User: The target is the bacterial small ribosomal subunit protein bS6.

Target sequence: MQNSSYEVVFIVKPDAAEETLKGILQKVRDTIGGLKGEVAGADEWGKRQFAYLIRNYQDGYYFLVTFSGAPSVPKEVERTLRLNENVLRYQTVRIIREKSAAATRESQEVKSV

Starting nanobody, numbered sequentially: QVQLQESGGGLVQAGGSLRLSCAASGSDISSYYMGWYRQAPGKEREQVAGINTDGNPYYADSVKGRFTISRDNDTVYLQMNSLKPEDTAVYYCAAKDLDPVDIFVIKRYWGQGTQVTVSS

Here is the predicted structure of the unmutated complex.
Amino acid sequence: MQNSSYEVVFIVKPDAAEETLKGILQKVRDTIGGLKGEVAGADEWGKRQFAYLIRNYQDGYYFLVTFSGAPSVPKEVERTLRLNENVLRYQTVRIIREKSAAATRESQEVKSV
Amino acid sequence: QVQLQESGGGLVQAGGSLRLSCAASGSDISSYYMGWYRQAPGKEREQVAGINTDGNPYYADSVKGRFTISRDNDTVYLQMNSLKPEDTAVYYCAAKDLDPVDIFVIKRYWGQGTQVTVSS
């Protein structure tokens, strides 16, 4: 059974301390590694203003983590994020891989898990 | 919409250096997450480096210590030192921005790519 590729976007409260931000990201990485998944990328976007209020916040810290693993990996990542009170929102999508000749379409075929 | 154009690729001998540039036009990229990706023949595209709006970088393990990403207002750079034949690939610049309506939709913009060939 082959591993799948996933992306998780999560958003953290704008008043979270730097130590809290680093801790959340590290726990996501540890959850992935602990289930024998592999982190392929970690985009720490920084603080970003929203087009709309989210729980009365006007901004928040955005993270994008790209990883691979068995289907249980994204489930445990989401559980970790769901339990953290500083996490405002999260969503995981599965990336459908294409052959290298069609690699430019990879970003267009993202699906939720 | 953002238009990205890579430059600086070429043929270089192993151990050499190249500096890639990615010029953006059409929109201000100061709020975008920027990155460099590469695709070797017969392989899937992989992230090589990324840089957020604060200038904090990310590197793949295969290039850490050899490659450096940096950014100006409208340009992103990739300094590639100690190049190896396995670095041979088409290198793509990418910009990622949030959809203003759906905060989980990430708009992705890609350049056309620039060839890097490292000969032994």

All structures and binding effects here are computed predictions, not measurements.

What do the binder mutations Y33L in CDR1 and Y58K in CDR2 do?

Reply: They are predicted to strengthen binding, and this design becomes the template. The starting nanobody has no reliable pose, but now L33 rests against target D43 and W45, while K58 forms a salt bridge with D43 and a hydrogen bond to the target's A42 backbone. Either mutation, or both, could be responsible.

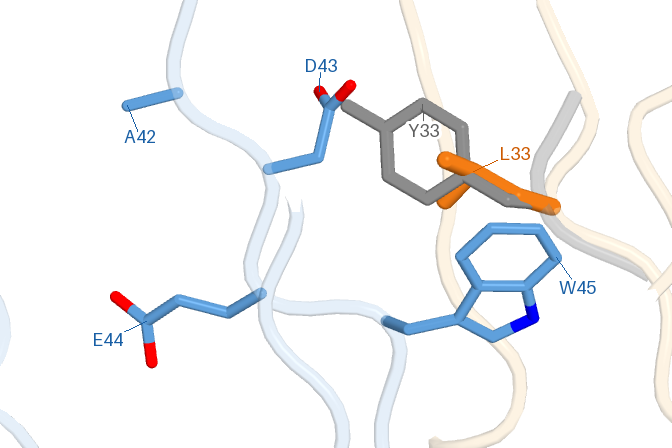
Y33L, with the old side chain gray, the new one orange, and target A42, D43, E44 and W45 blue. Dashes in these pictures mark polar contacts in a single prediction; only those that persist from model to model count as bonds in the text.

User: What about F104L in CDR3?

Reply: Predicted binding is stronger, so L104 is kept. Like phenylalanine, leucine contacts target V9, R89 and Q91, but it trades Y90 for I11. The pose shifts, and binder I103 leaves I11 while its backbone gains a hydrogen bond to target Y62. The smaller side chain may let the loop settle better against these strands.

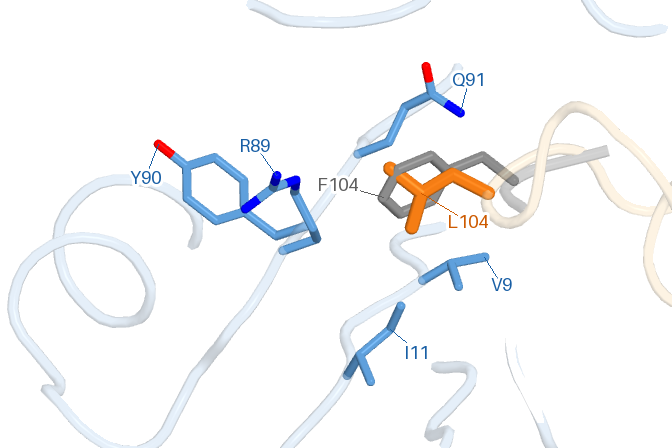
F104L beside target V9, I11, R89, Y90 and Q91.

User: And L33Y with L104I?

Reply: The calculation strongly disfavors the pair. The template's leucines cover target D43 and W45 and the patch around I11, whereas this variant cannot be placed reliably. Restoring the bulky tyrosine or branching residue 104 nearer its backbone may spoil the fit.

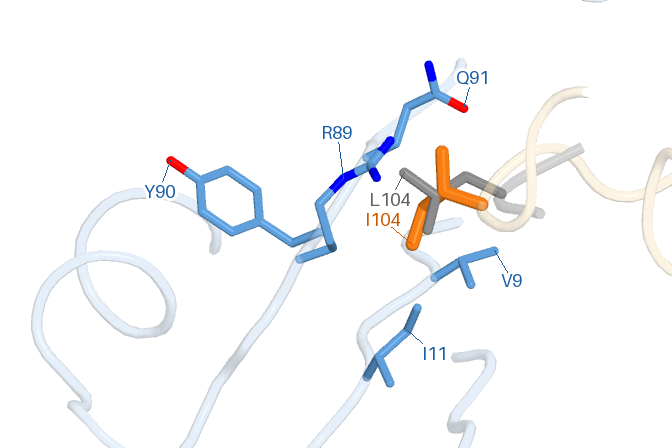
L104I among target V9, I11, R89 and Q91.

User: How do K96W and I106M in CDR3 fare?

Reply: Predicted binding is far weaker. In the template, both residues lie against target W45 and L64, and I106 also reaches V9. The variant has no dependable pose, so crowding by the tryptophan is only a guess.

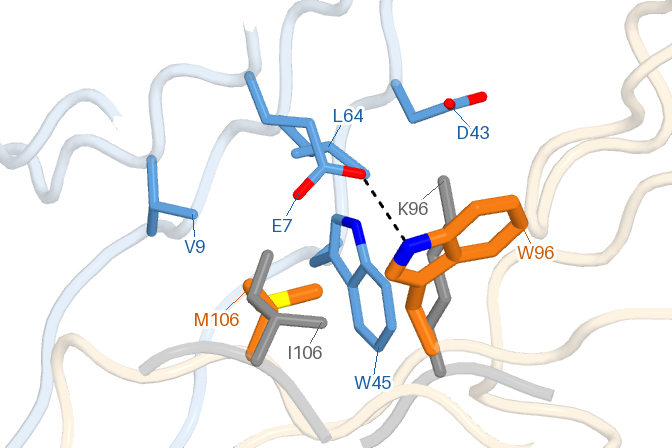
K96W and I106M near target V9, D43, W45 and L64.

User: What happens with L33T and L104I?

Reply: The design is much less likely to bind, by the model. No convincing pose replaces the leucines' packing around target W45 and I11. L104I recurs here, but again with a change at binder position 33, so it cannot be blamed alone.

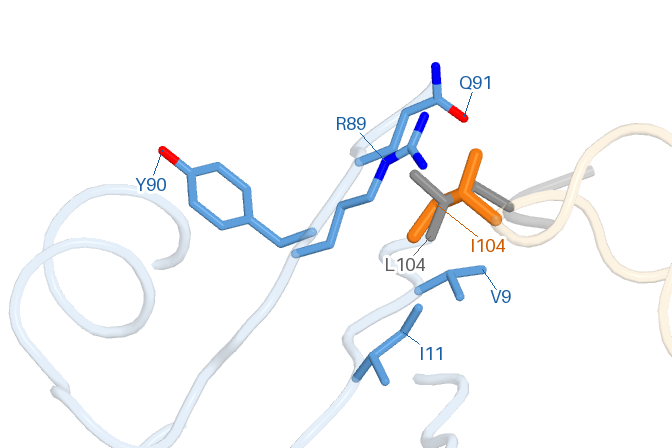
L104I with target V9, I11, R89 and Q91.

User: This round pairs T53Y in CDR2 with I103W in CDR3. What is the result?

Reply: They are predicted to diminish binding sharply. In the template, T53 hydrogen-bonds to the target's W45 backbone, and I103 nestles against target loop residues F50, Y52 and I54. The large rings may not fit, though the variant offers no trustworthy pose to check.

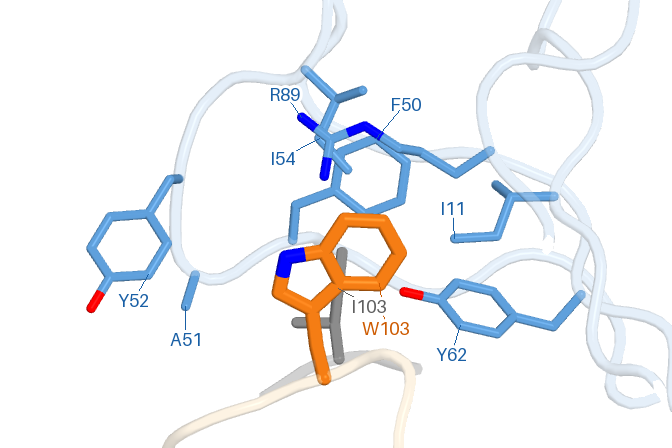
I103W near target F50, Y52, I54 and Y62.

User: What does L104Y do alone?

Reply: It is predicted to weaken binding. Of leucine's target partners V9, I11, R89 and Q91, tyrosine keeps only Q91. The binder shifts, gaining a backbone hydrogen bond from L98 to target R48 but losing one from S31 to target W45. Since leucine also outdoes phenylalanine, this site seems to prefer it to an aromatic ring.

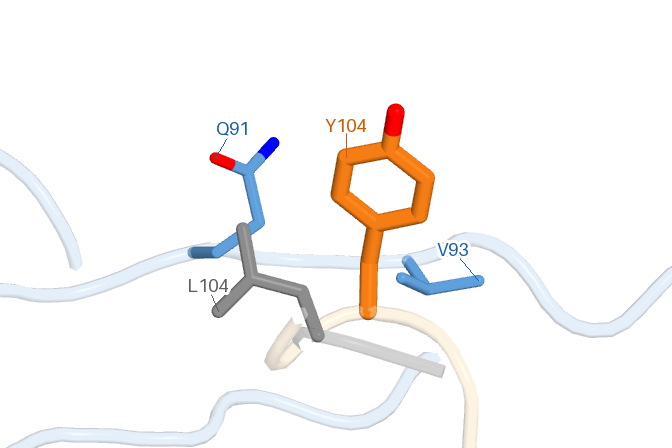
L104Y by target Q91 and V93, with the old binder laid onto the new pose.

User: How about D54E in CDR2 with L98I in CDR3?

Reply: The calculation favors them, and both join the template. Binder D54 has no lasting contact, while the longer E54 just grazes target G46, K47 and Y61. I98 keeps leucine's partners, target W45, R48 and Y62. Nearby, binder I103 regains target I11 and L104 picks up Y90, suggesting a better-seated CDR3, though neither mutation is isolated.

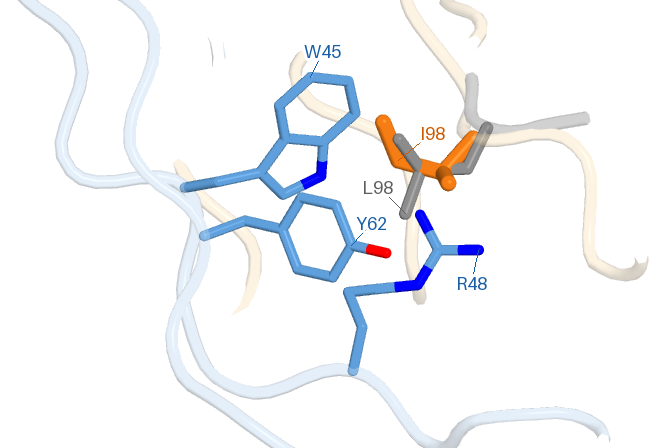
L98I against target W45, R48 and Y62.

User: What follows from I98Q and R108I in CDR3?

Reply: Predicted binding is much weaker. Q98 hydrogen-bonds to target R48, Y62 and the Q49 backbone, but gives up packing against W45 and Y62. I108 loses arginine's salt bridge to target E7 and hydrogen bond to Q108, and the pose moves. The new polar bonds apparently do not repay these losses.

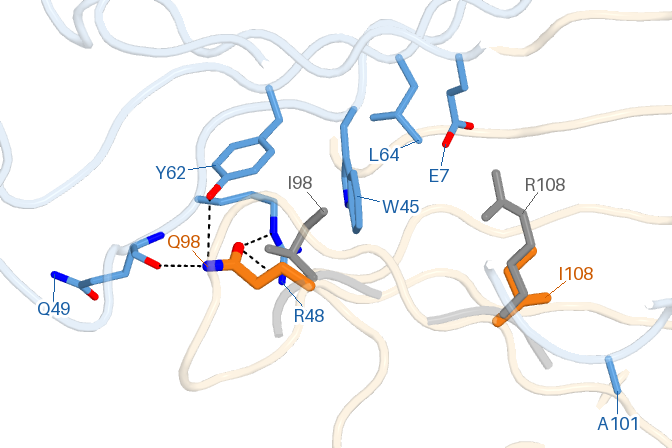
I98Q and R108I with target E7, W45, R48, Q49 and Y62.

User: And R108G by itself?

Reply: It is predicted to diminish binding. Glycine has no side chain to replace arginine's links to target E7 and Q108. This single mutation suggests that a long, positively charged residue is useful here.

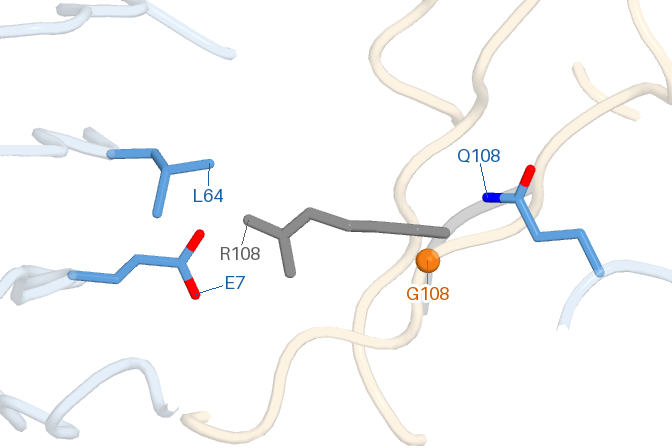
R108G near target E7, L64 and Q108.

User: What about E54R with R108A?

Reply: The pair is heavily disfavored by the calculation. R54 loses glutamate's light touch on the target. A108 hydrogen-bonds to target Q108 through its backbone but cannot form the E7 salt bridge, and binder K96 slips off target L64. The lost bridge probably contributes, and the charge reversal at 54 may add to the cost.

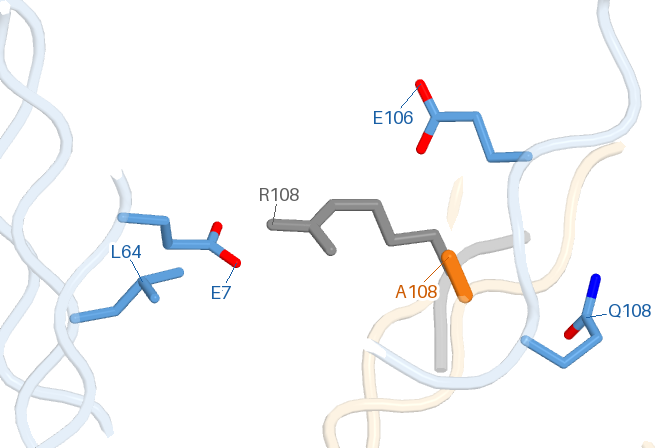
R108A beside target E7, L64, E106 and Q108.

User: How does a round with L104D and I106F go?

Reply: By the model, this variant is far less likely to bind. The template's L104 sits on the target patch around V9 and I11, and its I106 on W45, but the variant finds no reliable pose. Burying a charge among nonpolar side chains is usually costly, and phenylalanine may be too bulky.

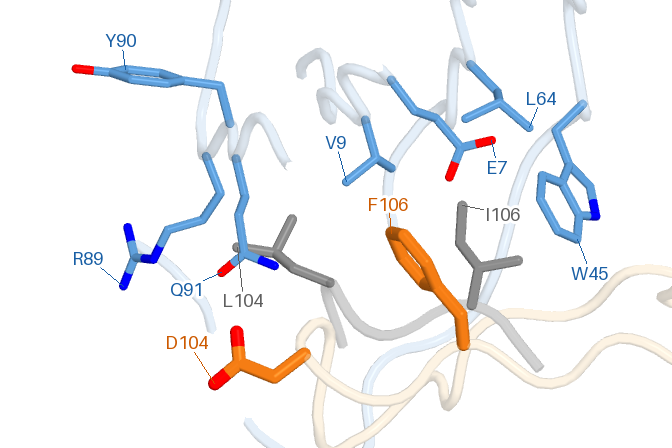
L104D and I106F near target V9, W45, R89 and Q91, with the variant laid onto the earlier design's pose.

User: What do D97N and I106T in CDR3 do?

Reply: They are predicted to weaken binding greatly. Asparagine removes the charge that pairs D97 with target R48, and threonine puts a hydroxyl where I106 meets target W45. Either could explain why no credible pose emerges.

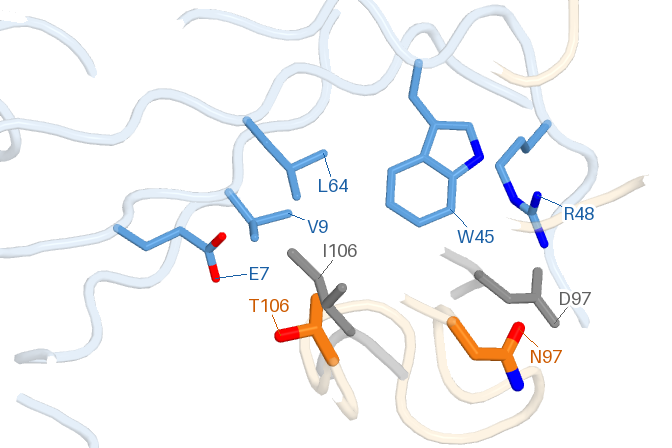
D97N and I106T with target V9, W45, R48 and L64.

User: And D97Q with I103Y?

Reply: Predicted binding is far weaker. Q97 loses the salt bridge to target R48 and only brushes W45, while binder S31 also lets go of R48. Y103 keeps target F50 and Y62 and adds packing and a hydrogen bond at A51, but leaves I11, Y52 and I54. Both charge pairing and hydrophobic fit appear to suffer.

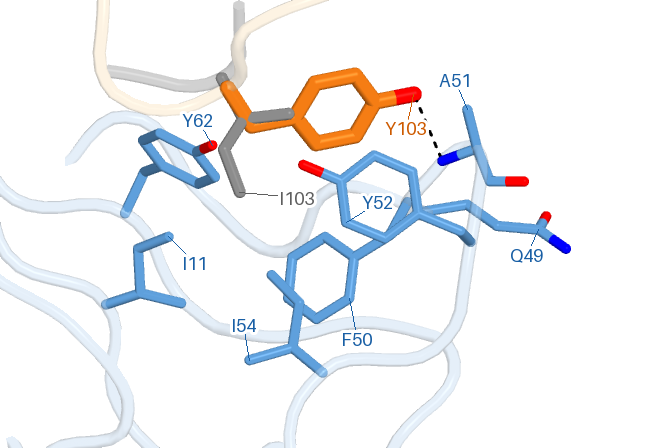
I103Y among target I11, F50, A51, Y52, I54 and Y62.

User: What about T53I with I106V?

Reply: They are predicted to boost binding, and both are carried forward. I53 loses threonine's side-chain hydrogen bond but keeps the backbone-to-backbone bond with target W45, and now packs against W45 and G46. V106 holds the same W45 contact as isoleucine. Binder S31 exchanges packing on target R48 for a hydrogen bond, and L104 loses target V9. The added packing at 53 may outweigh the losses, but the mutations cannot be separated.

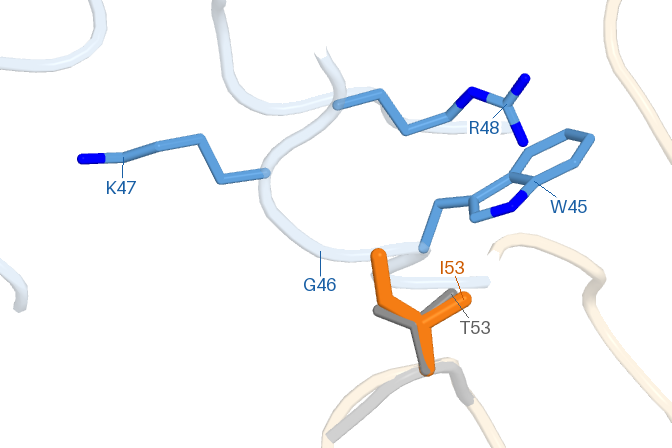
T53I beside target W45, G46, K47 and R48.

User: How do K58F and L104T fare?

Reply: The calculation strongly disfavors them. F58 leans on target D43 and E44 without lysine's salt bridge or hydrogen bond. T104 keeps target Q91 and adds V93, but loses I11, R89 and Y90. In the shifted pose, binder Q47 engages target A40 to A42, which apparently cannot offset these changes and the loss of binder S31's hydrogen bonds to W45 and R48.

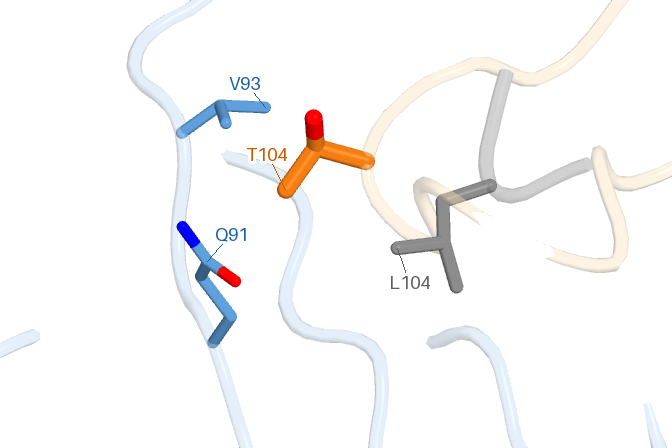
L104T by target Q91 and V93, with the old binder laid onto the new pose.

User: Which design is best overall?

Reply: The template carrying Y33L, T53I, D54E, Y58K, L98I, F104L and I106V, whose predicted binding is far stronger than the starting nanobody's.

Its sequence: QVQLQESGGGLVQAGGSLRLSCAASGSDISSYLMGWYRQAPGKEREQVAGINIEGNPKYADSVKGRFTISRDNDTVYLQMNSLKPEDTAVYYCAAKDIDPVDILVVKRYWGQGTQVTVSS

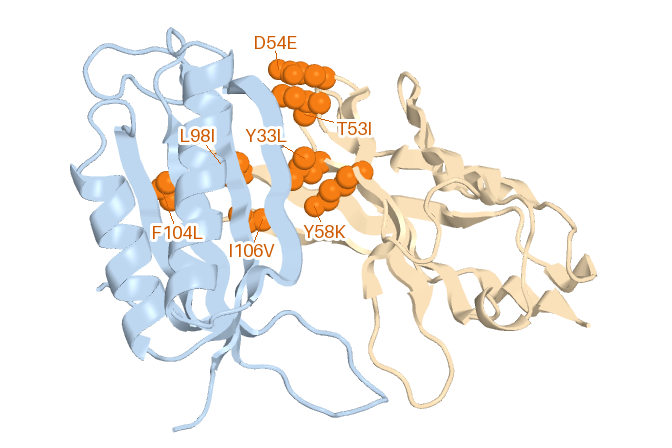
The whole final complex, with the target pale blue, the binder pale orange and the side chains that differ from the start as orange spheres.

User: What does this target want from a binder?

Reply: The predictions favor aliphatic side chains around target W45, supplied by binder L33, I53, I98 and V106, with hydrogen bonds from binder S31, N52 and I53 along the same strand. They also favor binder I103 against target I11, Y52 and I54, and leucine at 104 against target I11 and R89 to Q91.

Complementary charges complete the modelled interface: binder K58 and K96 pair with target D43, binder D97 with target R48, and binder R108 with target E7 and E106.

Single mutations argue against aromatic rings at binder position 104 and against removing the R108 side chain. With less certainty, because the mutations come in pairs, the predictions also disfavor large rings at 33, 53, 58, 96, 103 and 106, polar residues at 98, 104 and 106, and neutralizing D97.